# Side-chain replacements in a minibinder against a *Parablautia intestinalis* protein

The target was a C-methyltransferase domain-containing protein from *Parablautia intestinalis*.

Target sequence: MTIIGLILFYNKEKTFYKKSIERKSLRMEKFWSYFSVLDRWLKLKENNQKLDKCLKDLGYERVAVYGLGKLGEHLIAELENSQVKVICGIDQNINKGLGDIVTFCVGDKLPDIDVVIVTPVHDFYEIRDKLKAYVKCDIISLDEIVLRSELMKGLK

Starting binder: MITKKELIEILREINKKGILSDEEKREYYEKLKKIFRENGGELAENDPGAFEILPALLSILQSKNLDKEIVEKVIKQ

Backbone model:
């Protein structure tokens, strides 16, 4: 009885501790993903490379930006006055104001767009799966655009 | 623990197949994310080349189409 009680208590504490570690690891993965994309993107900007050329080369002119956090804010600012037009934003929090960009929720009817760019790169596949039910256009990650831009330096 | 050599082998295997299904890409992607989540600090200290290649591999696995030229450029880095 007492020994069984101690075993049950130990297993409960071990399970709680494992869950706490797992949550912290997922947060670290998120921050590492954001840091990695920003670091690579900053290097592009230091070399006077913008993402709009890559987007045009893929055939995208009219884009929606999913996720209006810091990555989304930077993407919208970079595409401003470029050959790629940000038509709207998509976010779970419709009250996120980012200038004059019209913002929709998932499930809303969107204007005509060529692509949705997903900025929460750590969660791309889950977001894509949700968006597939509501959009007909391509859905790509910001991570892919940055990668392709990094590798385009041989284009002249 | 995963090394730069092992990441390069994964890239070569992907390049040989030429076409991965969305499910195959997702499986590789989640597996590699878990490895980084569990080993990232040791990887950054003990194999910096692997730490630098891993983001590019994850980006390739998120790509709609696997471009052989892009994969080869990452391998050569």
């Amino acid at each position: 009885m007492t020994i069984i009680g101690l075993i049950l208590f130990y297993n409960k504490e071990k399970t709680f501790y494992k869950k706490s570690i797992e949550r912290k690891s997922l947060r670290m993965e998120k921050f590492w993903s954001y840091f990695s994309v920003l670091d690579r993107w900053l290097k592009l900007k230091e070399n006077n490379q913008k993402l709009d050329k890559c987007l045009k080369d893929l055939g995208y002119e009219r884009v929606a930006v999913y996720g209006l956090g810091k990555l989304g804010e930077h993407l919208i600012a970079e595409l401003e006055n470029s050959q790629v037009k940000v038509i709207c934003g998509i976010d779970q929090n419709i009250n996120k104001g980012l200038g004059d960009i019209v913002t929709f929720c998932v499930g809303d009817k969107l204007p005509d767009i060529d692509v949705v760019i997903v900025t929460p790169v750590h969660d791309f596949y889950e977001i894509r799966d949700k968006l597939k039910a509501y959009v007909k256009c391509d859905i790509i990650s910001l991570d892919e655009i940055v990668l392709r831009s990094e590798l385009m330096k041989g284009l002249k | 623990m995963i090394t730069k050599k092992e990441l390069i082998e994964i890239l070569r295997e992907i390049n040989k197949k030429g076409i991965l299904s969305d499910e195959e890409k997702r499986e590789y992607y989640e597996k590699l994310k878990k490895i980084f989540r569990e080993n990232g600090g040791e990887l950054a200290e003990n194999d910096p080349g692997a730490f630098e290649i891993l983001p590019a591999l994850l980006s390739i696995l998120q790509s709609k189409n696997l471009d052989k030229e892009i994969v080869e450029k990452v391998i050569k880095q």

All structures and binding outcomes here were predicted by computation, not measured.

## Near the target's D138 and Y125

The first trial made the replacement K64Y in a binder loop, where lysine formed a salt bridge with the target's D138. With K64Y, the binder was predicted to grip about as well as the starting design, which remained the reference, or best design so far. Tyrosine lay against D138, suggesting that the charge pair was dispensable.

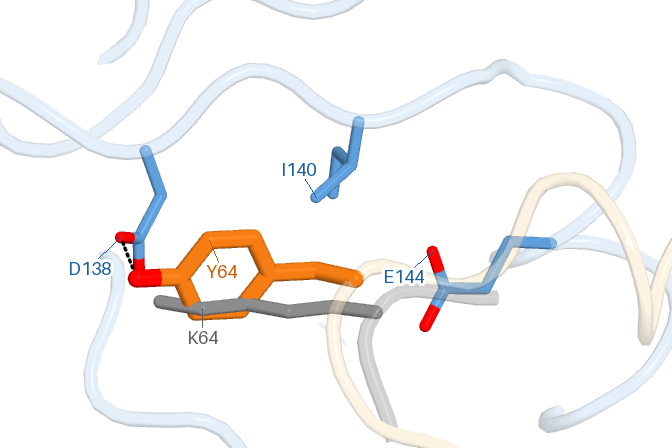
K64Y beside the target's D138, I140 and E144, with the old side chain gray, the new one orange and target residues blue. In every panel, a dashed line is a polar contact in that particular model; the discussion ignores those that don't recur across predictions.

Q62P replaced a glutamine in the binder's third helix that touched the target's F124 and hydrogen-bonded to its S141 and V121 backbone. In predicted binding, this was a step backward and was dropped. The variant could not be placed reliably on the target. Proline cannot donate those hydrogen bonds and may also have distorted the helix.

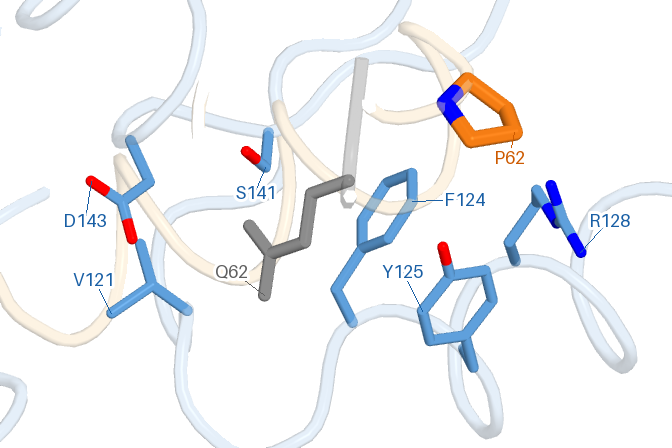
Q62P laid onto the earlier pose, near the target's V121, F124 and S141.

G18A changed a binder loop residue with no lasting target contact. The computed comparison was a tie, so glycine stayed. Alanine made no steady contact either, and the loss of a hydrogen bond from binder Y29 to the target's V121 backbone had no evident cost.

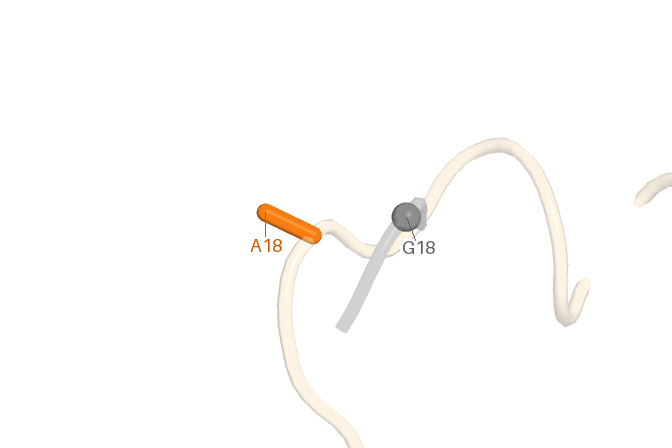
G18A, with no target residue close enough to draw.

R26L replaced an arginine in the binder's second helix that rested on the target's Y125 and formed a salt bridge with its D129, although the like-charged R128 was close. Under R26L, predicted affinity fell, and arginine was kept. No dependable pose emerged. Leucine is shorter and uncharged, so losing the D129 pairing probably outweighed any relief from repulsion.

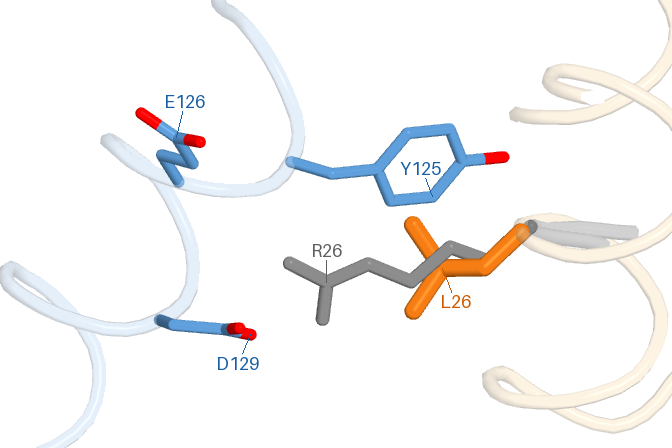
R26L laid onto the earlier pose, near the target's Y125, E126 and D129.

## Along the binder's third helix

P48K changed a binder proline that had no steady contact with the target. The variant outperformed the reference in predicted binding and took its place. Lysine made no steady contact either, but the target's W32 exchanged binder F51 for L54 as a partner, and binder K73 lost its hydrogen bond to the target's L151 backbone. These contacts did not explain the gain, which may have come from a subtle adjustment of the helix.

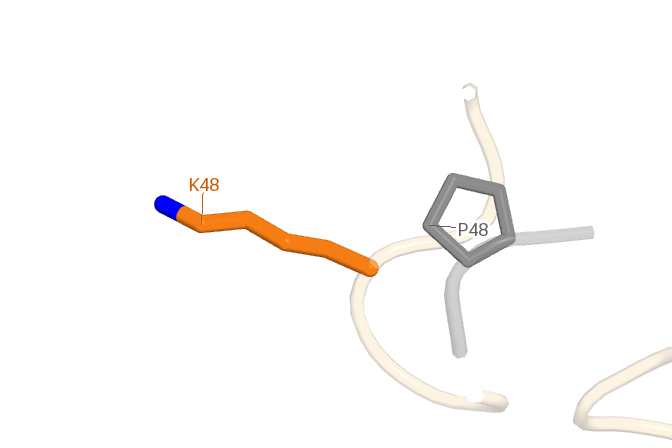
P48K, with no target residue close enough to draw.

Q62K returned to the binder glutamine that met the target's V121, F124 and S141. With Q62K, the binder was predicted to grip far better, and it became the reference, now carrying P48K and Q62K. Lysine preserved the hydrogen bonds and the F124 contact, touched the target's Y125 and added a salt bridge to its D143, while several contacts shifted elsewhere. The likely advantage was a positive charge beside that aspartate on a side chain that, unlike proline, could still reach out and donate hydrogen bonds.

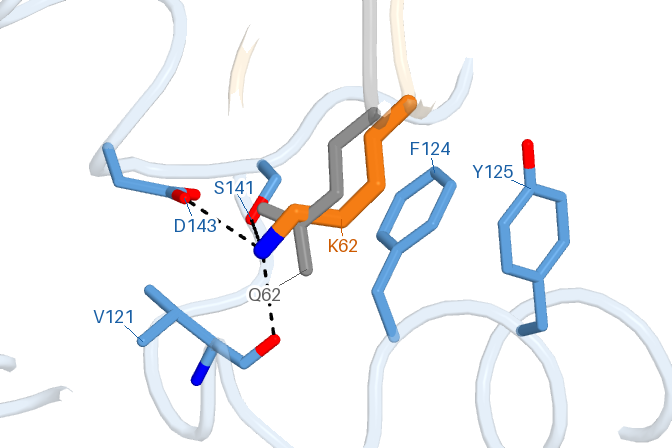
Q62K among the target's V121, F124, Y125, S141 and D143.

I60L replaced a binder isoleucine that only grazed the target's L147. In modelled binding, it was neither a gain nor a loss and was not adopted. Leucine sat more fully against L147, and binder S63 gained a hydrogen bond to the target's R148, but these additions apparently mattered little.

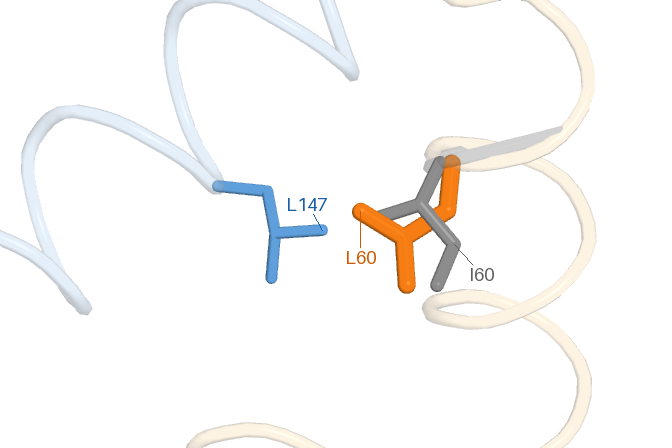
I60L beside the target's L147.

P55M replaced a binder proline lying against the target's S36. The computed advantage went to the variant, so M55 joined K48 and K62 in the reference. Methionine covered the target's S33 as well as S36. Binder A44 and F51 came against the target's W32 and S36, respectively, while binder K62 lost touch with the target's Y125. The longer, flexible side chain probably filled this surface better, and removing proline may have made the helix more regular.

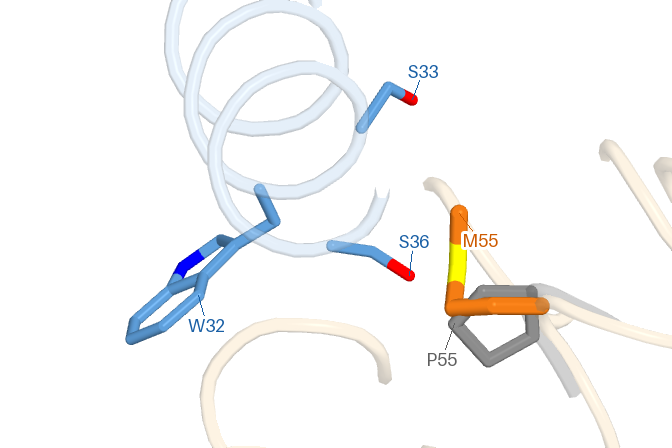
P55M beside the target's W32, S33 and S36.

E52L changed a binder glutamate that sat near the target's like-charged D39 and hydrogen-bonded through its backbone to the target's R40. Under E52L, predicted affinity barely moved, and glutamate stayed. Leucine kept the backbone bond and removed the charge, suggesting that repulsion from D39 had been a small burden at most.

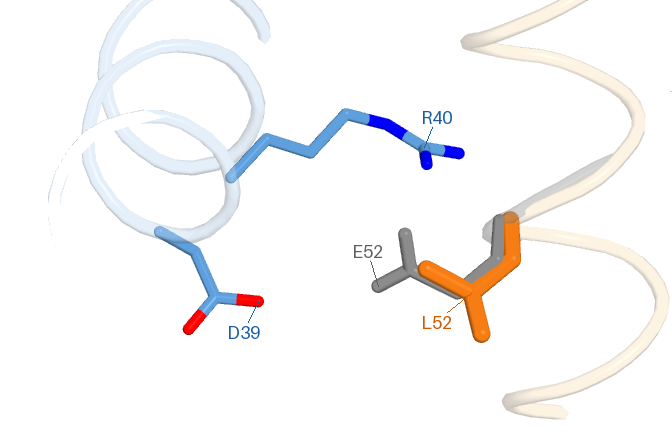
E52L near the target's D39 and R40.

A56S replaced a binder alanine resting on the target's L147. The variant roughly matched the reference in predicted binding and was set aside. Serine kept that contact and hydrogen-bonded to the target's R40, but binder Q77 lost its own bond to R40, and the binder's fourth helix lost contacts with the target's L151 and M152. Gains and losses may have cancelled.

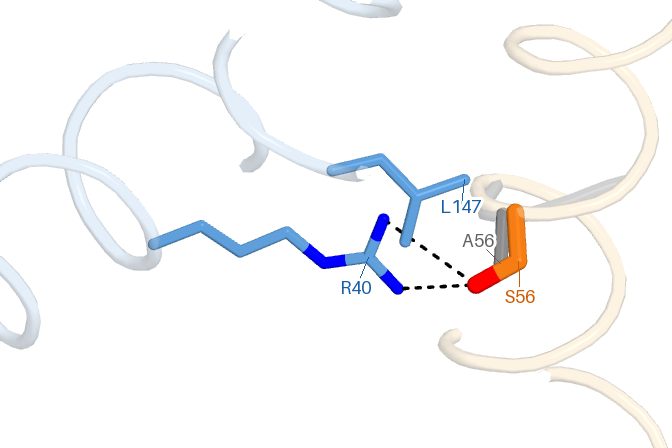
A56S beside the target's R40 and L147.

S59R replaced a binder serine that nestled against the target's D143 and hydrogen-bonded to it. With S59R, the binder was predicted to grip far worse, so serine stayed. The model gave no trustworthy placement. Although arginine complements aspartate in charge, it was probably too bulky here and may have crowded binder K62, which already paired with D143.

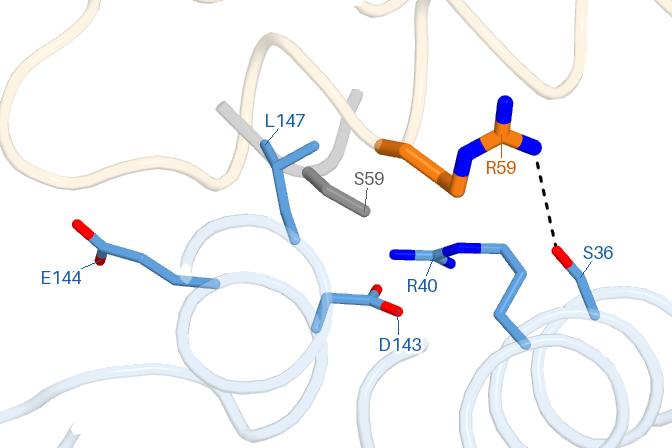
S59R near the target's R40, D143, E144 and L147.

## Backbone contacts and flanking charges

L61G replaced a binder leucine whose backbone hydrogen-bonded to the target's Y125. In predicted binding, it was a large step backward and was discarded. The backbone bond survived and binder E52 gained a salt bridge to the target's K43, but other contacts lapsed, including binder N65's bond to the target's R148. Leucine may have supported the binder's own helix and packing, which flexible glycine would do poorly.

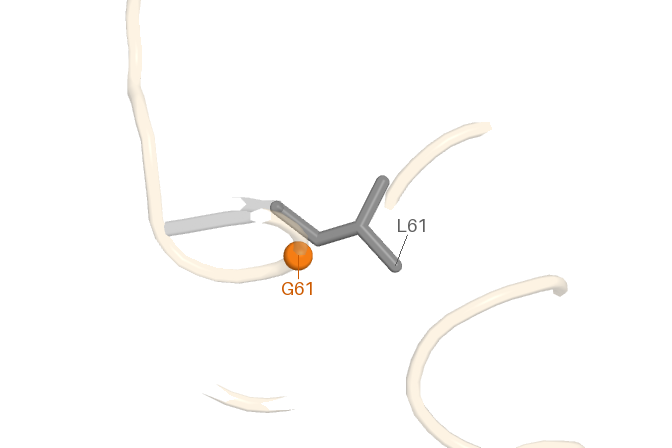
L61G, with no target residue close enough to draw.

E52V revisited the binder glutamate beside the target's D39 and R40. The computed result was a tie, leaving the reference unchanged. Valine only brushed R40 and lacked the backbone bond. Together with E52L, this suggested that neither the charge nor that bond mattered much.

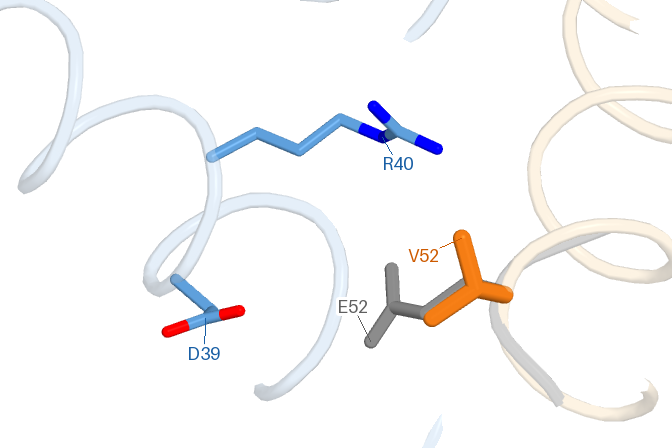
E52V near the target's D39 and R40.

N65G changed a binder loop asparagine whose backbone hydrogen-bonded to the target's R148. Under N65G, predicted affinity dropped sharply, and asparagine was retained. Glycine made no lasting contact and the binder shifted on the target, losing the bonds from its S63 to R148 and from its E52 to the target's R40. Asparagine had probably held the loop in a shape that presented these nearby groups to R148.

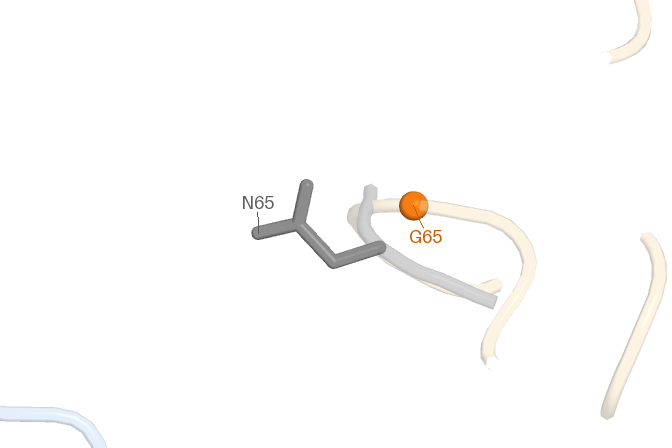
N65G, with no target residue close enough to draw.

L61E returned to the binder leucine with the backbone bond to the target's Y125. The variant fell far short of the reference in predicted binding and was not kept. Its position on the target was uncertain. Glutamate suits helices much better than glycine does, so the two results together pointed to a need for hydrophobic bulk, perhaps within the binder itself.

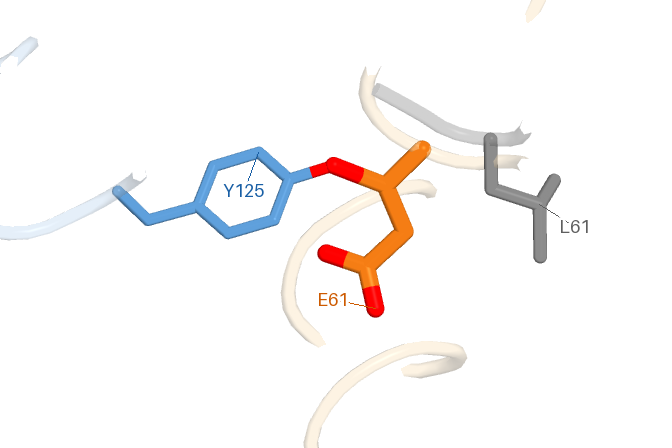
L61E near the target's Y125.

D22E lengthened an acidic residue in the binder's second helix that formed a salt bridge with the target's R128. With D22E, the binder was predicted to grip about the same, and aspartate stayed. Glutamate preserved the bridge, suggesting that either length could reach.

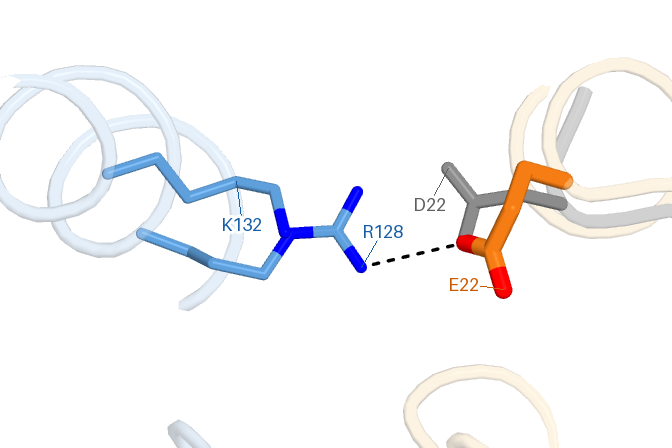
D22E near the target's R128 and K132.

## What the predictions favor against this target

The best design carried P48K, P55M and Q62K. It was predicted to bind far better than the starting design, with a confidently modelled interface.

Final binder: MITKKELIEILREINKKGILSDEEKREYYEKLKKIFRENGGELAENDKGAFEILMALLSILKSKNLDKEIVEKVIKQ

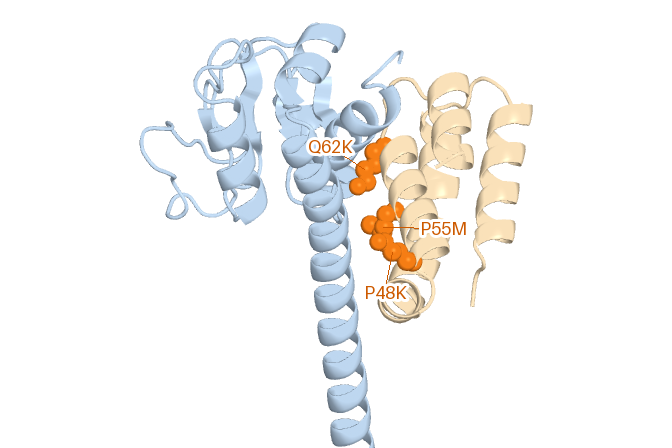
The whole final complex, with the target pale blue, the binder pale orange and side chains that differ from the start as orange spheres.

Around the target's D143, the predictions favored a long, positive hydrogen-bond donor at binder position 62, also reaching the target's V121, F124 and S141, together with a small serine at binder position 59. They favored arginine at binder position 26 against the target's Y125 and D129, and methionine at binder position 55 over the target's S33 and S36. Binder L61 and N65 appeared to support the geometry facing the target's Y125 and R148, even though their hydrogen bonds came from the backbone. Lysine was preferred to proline at binder position 48 for unclear reasons, and in the final model it lay near the target's like-charged K43.

Binder positions 18, 22, 52, 56, 60 and 64 tolerated the replacements tried without a predicted gain. The predictions argued against proline at binder position 62, a bulky side chain at 59, trading arginine for leucine at 26, glycine or glutamate at 61, and glycine at 65.